# Reading a minibinder's interface with ribosomal protein uS15

The surface this binder covers is mostly helical, with small hydrophobic side chains set among many lysines and arginines, and it extends to a nearby loop and the C-terminal tail. It belongs to small ribosomal subunit protein uS15 from Bacteroidota, and the binder is a 93-residue helical miniprotein. All structures and binding changes here come from computation, and none was measured in the lab.

Target sequence: MYLNQKGKEELFTKHGKNAKDTGSAEGQIALFTARINHLTEHLKKNRKDYNTERSLVKLVGKRRSLLDYLTKKDVLRYRAIVKELGLRK

Starting binder: SEEEDEEEIDELLSKLSPEGARAVLRKVEEMRRSGELDPDFSNLGVSDPEDLDRAQDALRFIRILRANQVWGVEDFFRRALRHIRRAVRRLEQ

Structure prediction before any mutation:
Amino acid sequence: MYLNQKGKEELFTKHGKNAKDTGSAEGQIALFTARINHLTEHLKKNRKDYNTERSLVKLVGKRRSLLDYLTKKDVLRYRAIVKELGLRK
Amino acid sequence: SEEEDEEEIDELLSKLSPEGARAVLRKVEEMRRSGELDPDFSNLGVSDPEDLDRAQDALRFIRILRANQVWGVEDFFRRALRHIRRAVRRLEQ
């Protein structure tokens, strides 16, 4: 795991919004985005690392599910997290 | 950067035979239609092992870029297919 426990807590604190939503959609999206970016850079240099590529694909699917959830739940939260993380339209 | 990624796509595509480039085109079109995040690149219908390896390498890079596209997946495919179709046209001349 390329983020330590402190880094994970900071991401959830920054993007989490309430106690019931401790693993908030925004916090999880931010965490997955950090992991995805790290694995993407690794894979650009190590294109035949198929185990890591499988992990990347799984993370992207999880992030997409959370973004789809957020789009249905609250489009303003969706737009805010997409803008904050610099995700593409 | 996006410009660097698009240059790498063009570089990888430039190394393909016409057969390899057509195989890449068919597979990326299939990926767009299916939405499959983990497509199978083992059976591309490319007879030359070196050309098969180059086609698979191009497809792996495209898959890596697609995987990082949380938004604008259609825009990603539209741009990627533009590069691929251009390459096929040039290689078939």

In the starting model, the binder's third helix lies against the target. Its Phe61 rests on target Lys44 and Arg47, Ile64 on target Thr40 and Leu43, and Ala67 on target Leu56. Salt bridges join binder Asp5 to target Lys44, Glu8 and Asp57 to target Arg47, Asp53 to target Lys48, and Arg63 to target Glu53. The following loop reaches the target's tail.

Each design is made from, and compared with, the best one so far, called the parent.

## 1. Asp57→Asn, Phe61→Trp and Arg63→Gln

Following these mutations, the binder is predicted to hold the target less tightly than the parent does. The variant cannot be placed reliably, so its new contacts are unknown. Neutral amides replace the charges that pair with target Arg47 and Glu53, and a larger ring replaces the one against target Lys44 and Arg47. Any of these could contribute, and the starting binder remains the parent.

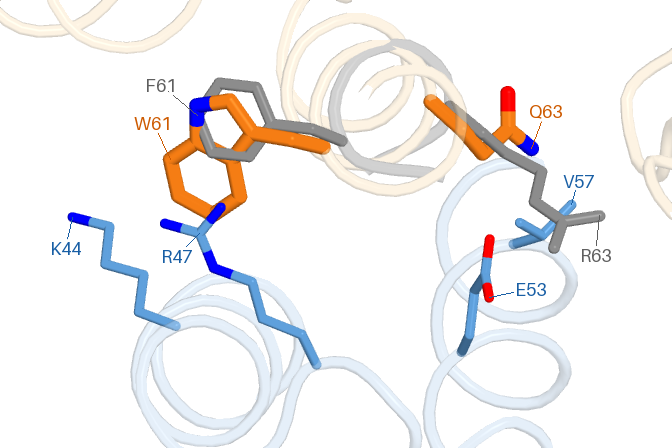
Phe61→Trp and Arg63→Gln with target Lys44, Arg47, Glu53 and Val57, showing old side chains in gray, new ones in orange and target residues in blue. Here and below, any dashes link polar atoms that lie close in one sampled model; the text follows the consensus of the predictions, so the two can differ.

## 2. Glu8→Asp and Phe61→Gln

The predicted affinity with this pair trails that of the parent. Both original residues engage target Arg47, Glu8 from the first helix and Phe61 from the third. Aspartate has a shorter reach, and glutamine lacks a broad hydrophobic face, so either might loosen that hold. With no dependable model of the complex, this is only an inference. Neither is kept.

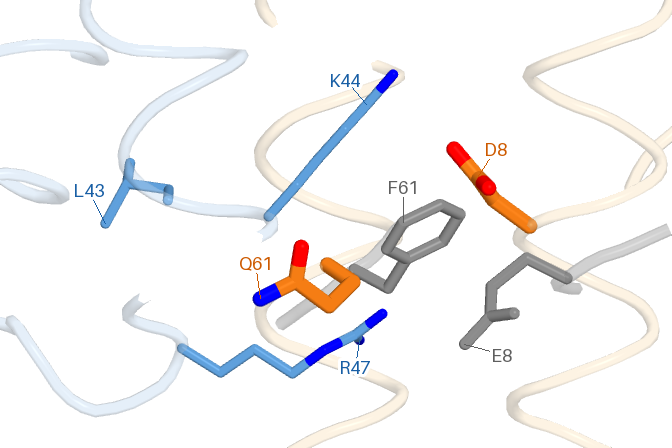
Phe61→Gln and Glu8→Asp with target Leu43, Lys44 and Arg47.

## 3. Val70→Pro

The Val70→Pro variant shows essentially unchanged binding in the prediction. In the loop after the third helix, valine leans on target Leu87, whereas proline only grazes target Arg63 and Arg64. Meanwhile, binder Leu37 meets target Val60 and binder Asp38 meets target Val57, perhaps offsetting the loss. The parent keeps valine.

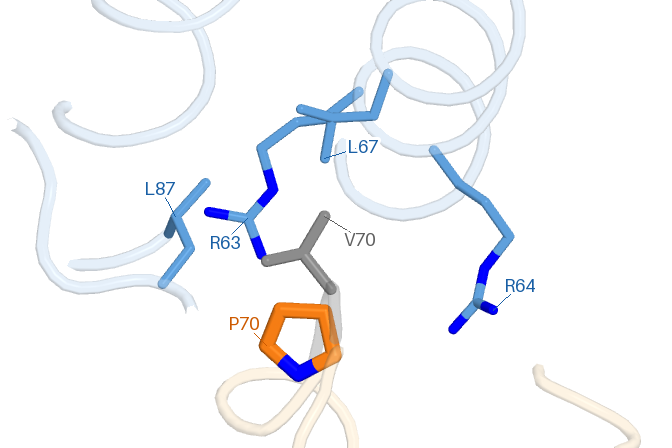
Val70→Pro with target Arg63, Arg64, Leu67 and Leu87.

## 4. Glu2→Gln, Gly72→Trp and Asp75→Glu

With these mutations, the binder is expected to bind about as tightly as the parent. Positions 2 and 75 have no lasting target contact before or after. Gly72 forms a backbone hydrogen bond with target Lys89; tryptophan moves that bond to target Arg88 and lies against Lys89. Binder Leu37 gains target Arg64, but Val70 loses target Leu87 and Trp71 loses target Val82. It looks like an even trade, and the parent stays.

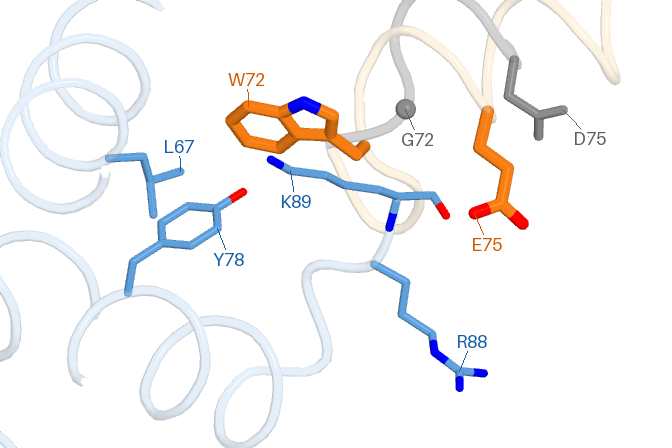
Gly72→Trp and Asp75→Glu with target Leu67, Tyr78, Arg88 and Lys89.

## 5. Trp71→Tyr

The computed affinity with Trp71→Tyr roughly equals the parent's. This loop tryptophan touches target Tyr78, Val82, Arg88 and Lys89. Tyrosine retains Val82 and Arg88 and exchanges the others for Leu87. A smaller aromatic ring seems adequate here but brings no advantage, so tryptophan stays.

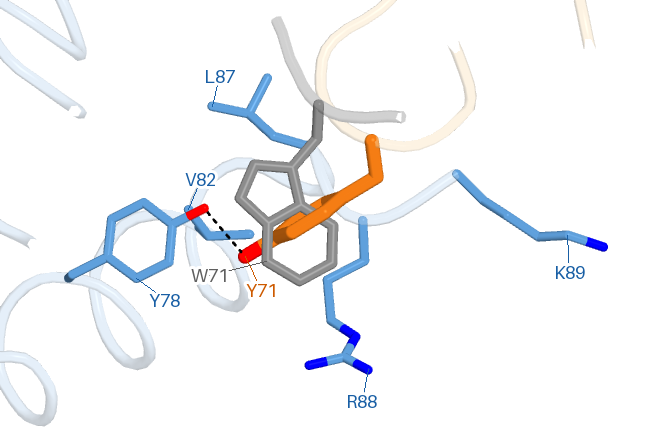
Trp71→Tyr with target Tyr78, Val82, Leu87, Arg88 and Lys89.

## 6. Phe61→Tyr, Ala67→Leu and Asn68→Ala

This variant shows greatly improved predicted binding. All three mutations sit in the third helix. Tyr61 preserves the ring's contacts with target Lys44 and Arg47. Leu67 extends beyond target Leu56 to Val57 and Val60. Where Asn68 only skims target Ile36, Asn37, Thr40 and Arg63, alanine settles against Thr40. Elsewhere, binder Trp71 lets go of target Tyr78 and Val82.

Leucine may cover more hydrophobic surface, while small, helix-favoring alanine may let the helix seat better. No mutation can be credited alone, and all three pass into the new parent.

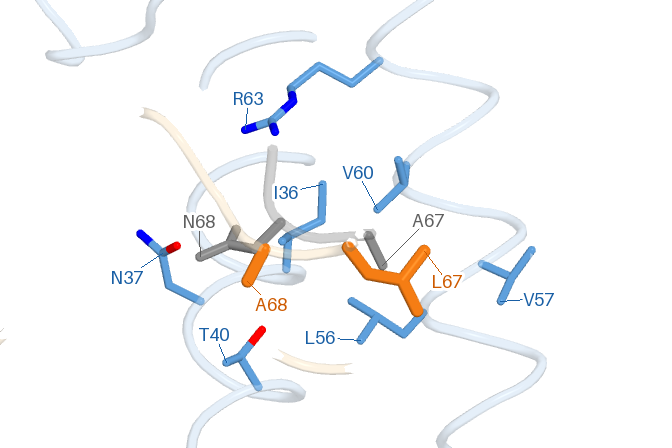
Ala67→Leu and Asn68→Ala with target residues including Thr40, Leu56, Val57 and Val60.

## 7. Asp38→Gln and Arg63→Asp

After this pair of mutations, the binder is predicted to bind more tightly. The contacts do not explain why. Loop position 38 makes no consistent target contact in either form. At position 63, a salt bridge with target Glu53 gives way to neighboring negative charges, and binder Leu67 also loses target Val60. Both mutations are carried forward, with their separate effects unresolved.

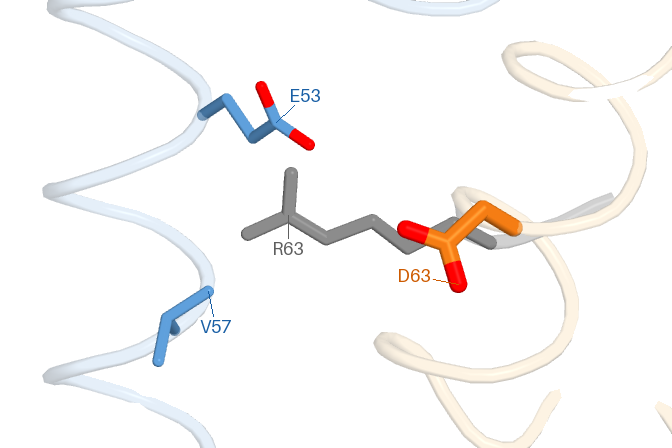
Arg63→Asp with target Glu53 and Val57.

## 8. Arg60→Tyr and Gln69→Tyr

The modelled affinity with these tyrosines falls far below the parent's. In the third helix, Arg60 lies along target Arg47 and Lys48 despite their shared positive charge; tyrosine touches target Arg47 and Glu53 instead. In the loop, Gln69 brushes target Val60 and Arg63, while its replacement finds no regular partner.

Binder Ile64 loses target Arg47 and Glu74 loses target Lys89, which may outweigh a regained salt bridge from binder Glu8 to Arg47. Either mutation could be responsible, and both are dropped.

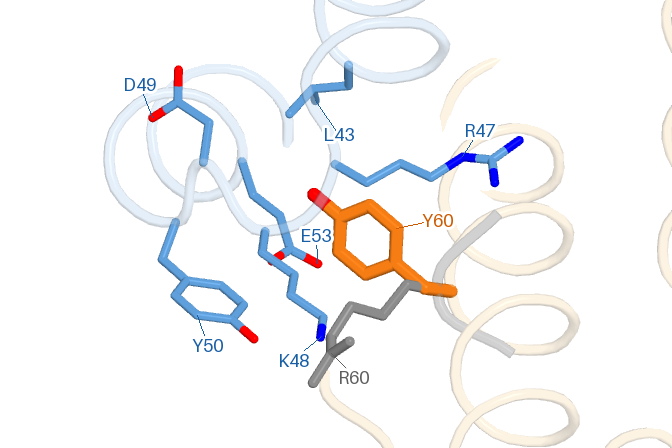
Arg60→Tyr with target residues including Arg47, Lys48, Tyr50 and Glu53.

## 9. Asp57→Glu

The Asp57→Glu variant shows reduced binding in the model. Aspartate both nestles against target Arg47 and pairs with its charge, while glutamate keeps only the salt bridge. Binder Glu8 now engages Arg47, but binder Arg60 and Ile64 lose it, with Arg60 moving to target Tyr50. The extra methylene seems to disturb the fit around this arginine, so aspartate stays.

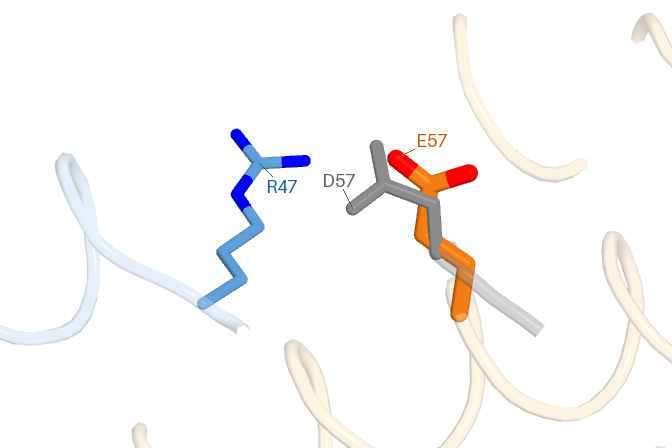
Asp57→Glu with target Arg47.

## 10. Arg60→Val and Trp71→Glu

Following these mutations, the binder is expected to bind much less tightly. No trustworthy arrangement of the complex emerges. Valine is probably too short to reproduce Arg60's contacts with target Arg47 and Lys48, and its branching suits helices poorly. Glutamate removes a loop ring that only lightly touches target Arg88. The effects cannot be separated, and neither mutation is kept.

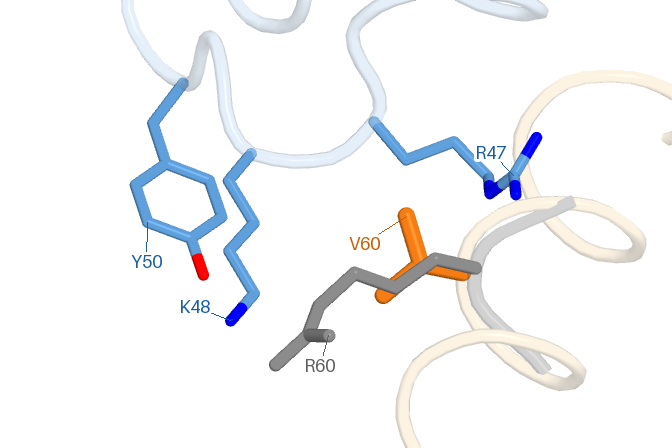
Arg60→Val with target Arg47, Lys48 and Tyr50, the variant superimposed on the parent's pose.

## 11. Asp53→Glu

The predicted affinity conferred by Asp53→Glu exceeds the parent's. This third-helix aspartate forms a salt bridge with target Lys48, yet glutamate has no persistent target contact in this model, so the interface does not account for the gain. One possibility is that glutamate, the better helix former, steadies the binder. This design becomes the parent.

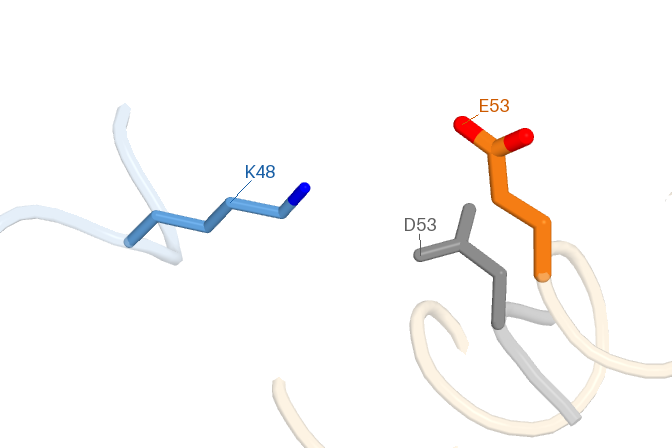
Binder Asp53→Glu with target Lys48.

## 12. Ala68→Trp

The Ala68→Trp variant shows sharply reduced predicted binding. Alanine fits against target Thr40 and Leu56, whereas tryptophan makes only glancing contact with target Asn37 and Arg63, and the whole binder shifts. Its Arg60 leaves target Lys48, Leu67 trades target Glu53 for Leu56, and Asp57 and Ile64 settle against target Arg47 and Thr40, respectively. There is apparently too little room for so large a ring, and alanine stays.

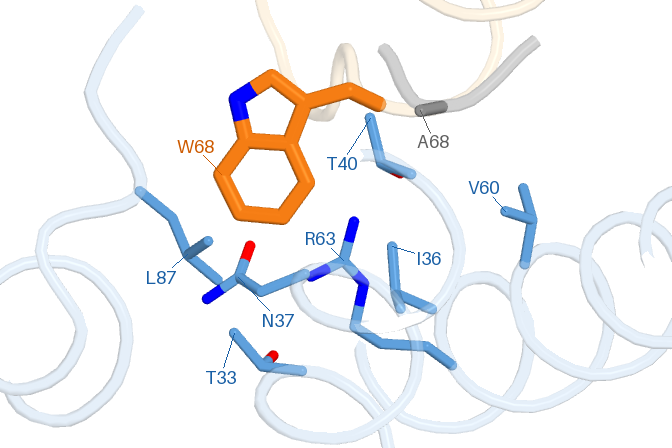
Ala68→Trp with target residues including Ile36, Asn37, Thr40 and Arg63.

## 13. Asp63→Arg

With Asp63→Arg, the binder is predicted to grip the target more tightly. Restoring the starting residue replaces a negative charge near target Glu53 with a salt bridge, the likely source of the gain. This suggests that design 7 improves in spite of its aspartate, although Asp38→Gln is never tested alone. Arg63 joins the parent.

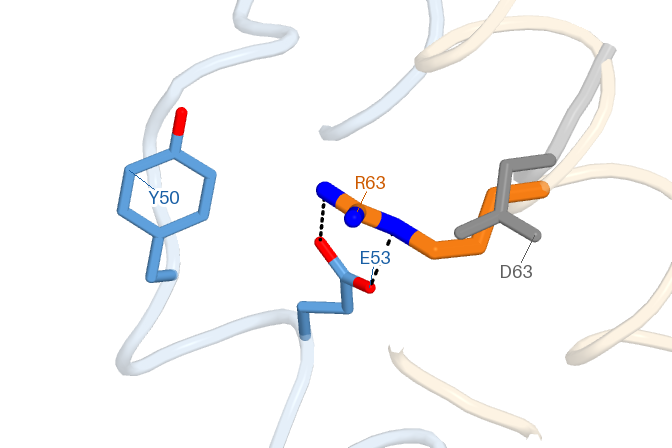
Asp63→Arg with target Tyr50 and Glu53.

## 14. Trp71→Glu, Val73→Pro and His83→Arg

The computed affinity with this trio trails the parent's by a wide margin. Where Trp71 grazes target Arg88, glutamate hydrogen-bonds to target Tyr78 and touches Lys89. In the fourth helix, however, Val73's backbone hydrogen bond with target Lys89 disappears, plausibly because proline has no amide hydrogen to donate. Position 83 remains without a stable target partner.

Binder Ala68 also loses target Thr40 and Leu56, although Ile64 and Leu67 pick them up. Proline is a reasonable suspect but is not isolated, and all three mutations are discarded.

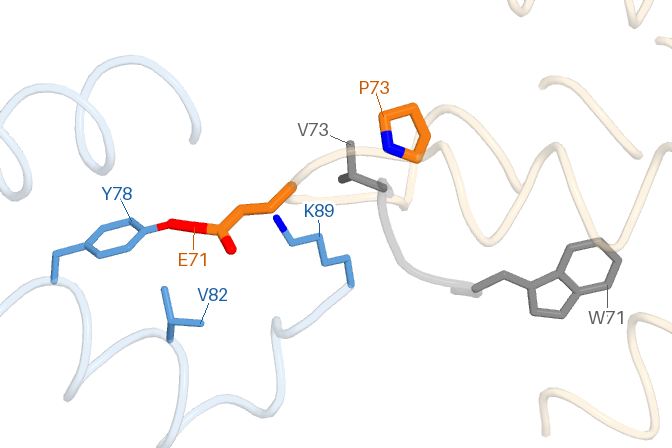
Trp71→Glu and Val73→Pro with target Tyr78, Val82 and Lys89, the parent superimposed on the new pose.

## 15. Arg63→Leu

The Arg63→Leu variant shows much weaker modelled binding. Leucine cannot form the salt bridge with target Glu53 and scarcely reaches it. Binder Leu67 also moves from that glutamate to target Leu56, Arg60 loses target Lys48, and Ile64 gains target Thr40. Together with design 13, this points to a preference for a long, positive side chain here. Arginine stays.

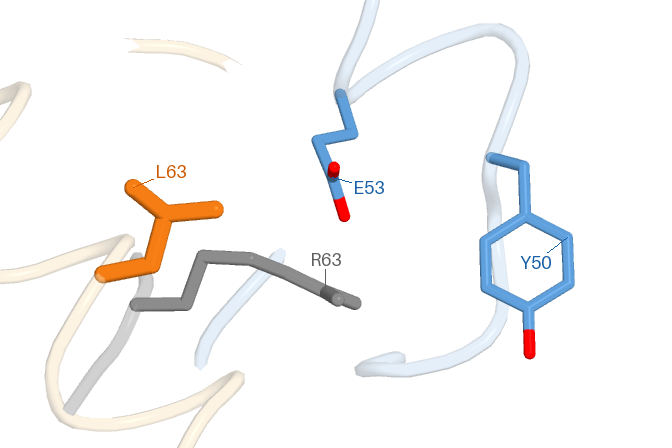
Arg63→Leu with target Tyr50 and Glu53.

## 16. Tyr61→Leu, Arg63→Pro and Gln69→Met

Following these mutations, the binder is predicted to bind far less tightly. Its placement is too uncertain to read new contacts. The mutations remove the ring against target Lys44 and Arg47, the charge paired with target Glu53, and the glutamine resting on target Val60. Proline may also distort the third helix. The blame cannot be divided, and the parent stands.

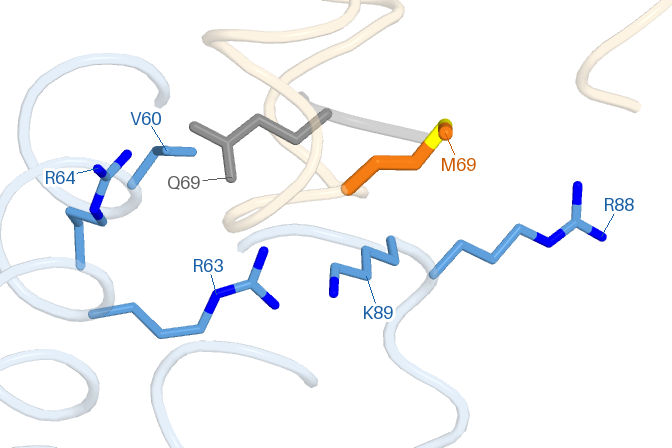
Gln69→Met with target Val60, Arg63, Arg64, Arg88 and Lys89.

## What this target wants from a binder

The best overall is design 13, with far better predicted binding than the start. It carries Asp38→Gln, Asp53→Glu, Phe61→Tyr, Ala67→Leu and Asn68→Ala, and its interface is modelled with confidence.

Final binder: SEEEDEEEIDELLSKLSPEGARAVLRKVEEMRRSGELQPDFSNLGVSDPEDLERAQDALRYIRILRLAQVWGVEDFFRRALRHIRRAVRRLEQ

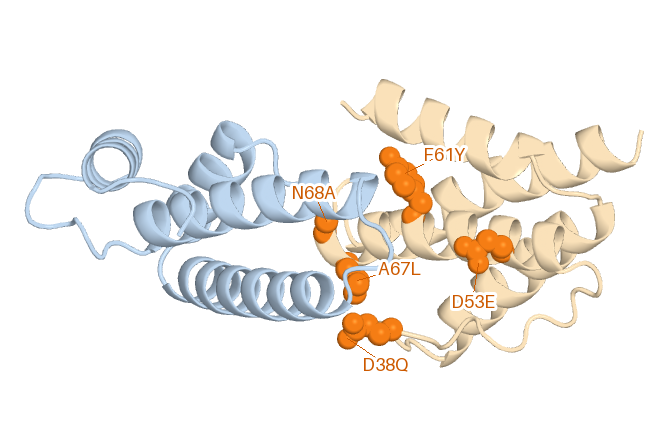
The whole final complex, with the target in pale blue, the binder in pale orange and side chains that differ from the start as orange spheres.

The predictions favor a closely fitted third helix. It places an aromatic ring at 61 against target Lys44 and Arg47, isoleucine at 64 against target Leu43 and Arg47, leucine at 67 against target Glu53 and Val57, and a small residue at 68 against target Thr40 and Leu56.

Around that core, they favor arginine at 63 for target Glu53, aspartate over glutamate at 57 for target Arg47, and glutamate over aspartate at binder position 53, which does pair with target Lys48 in the final model. Binder Glu2 and Asp5 add salt bridges to target Arg88 and Lys44, respectively. Binder Arg60 seems worth keeping, though it is only replaced alongside other mutations.

Binder positions 70 to 72 tolerate some variation, at least in the starting design, while the backbone at 73 and 74 hydrogen-bonds to target Lys89 in the final one. The predictions argue against bulk at 68 and against leucine or aspartate at 63. More tentatively, they disfavor losing the ring at 61, putting glutamate at 71, or placing proline in the helices where they meet the target.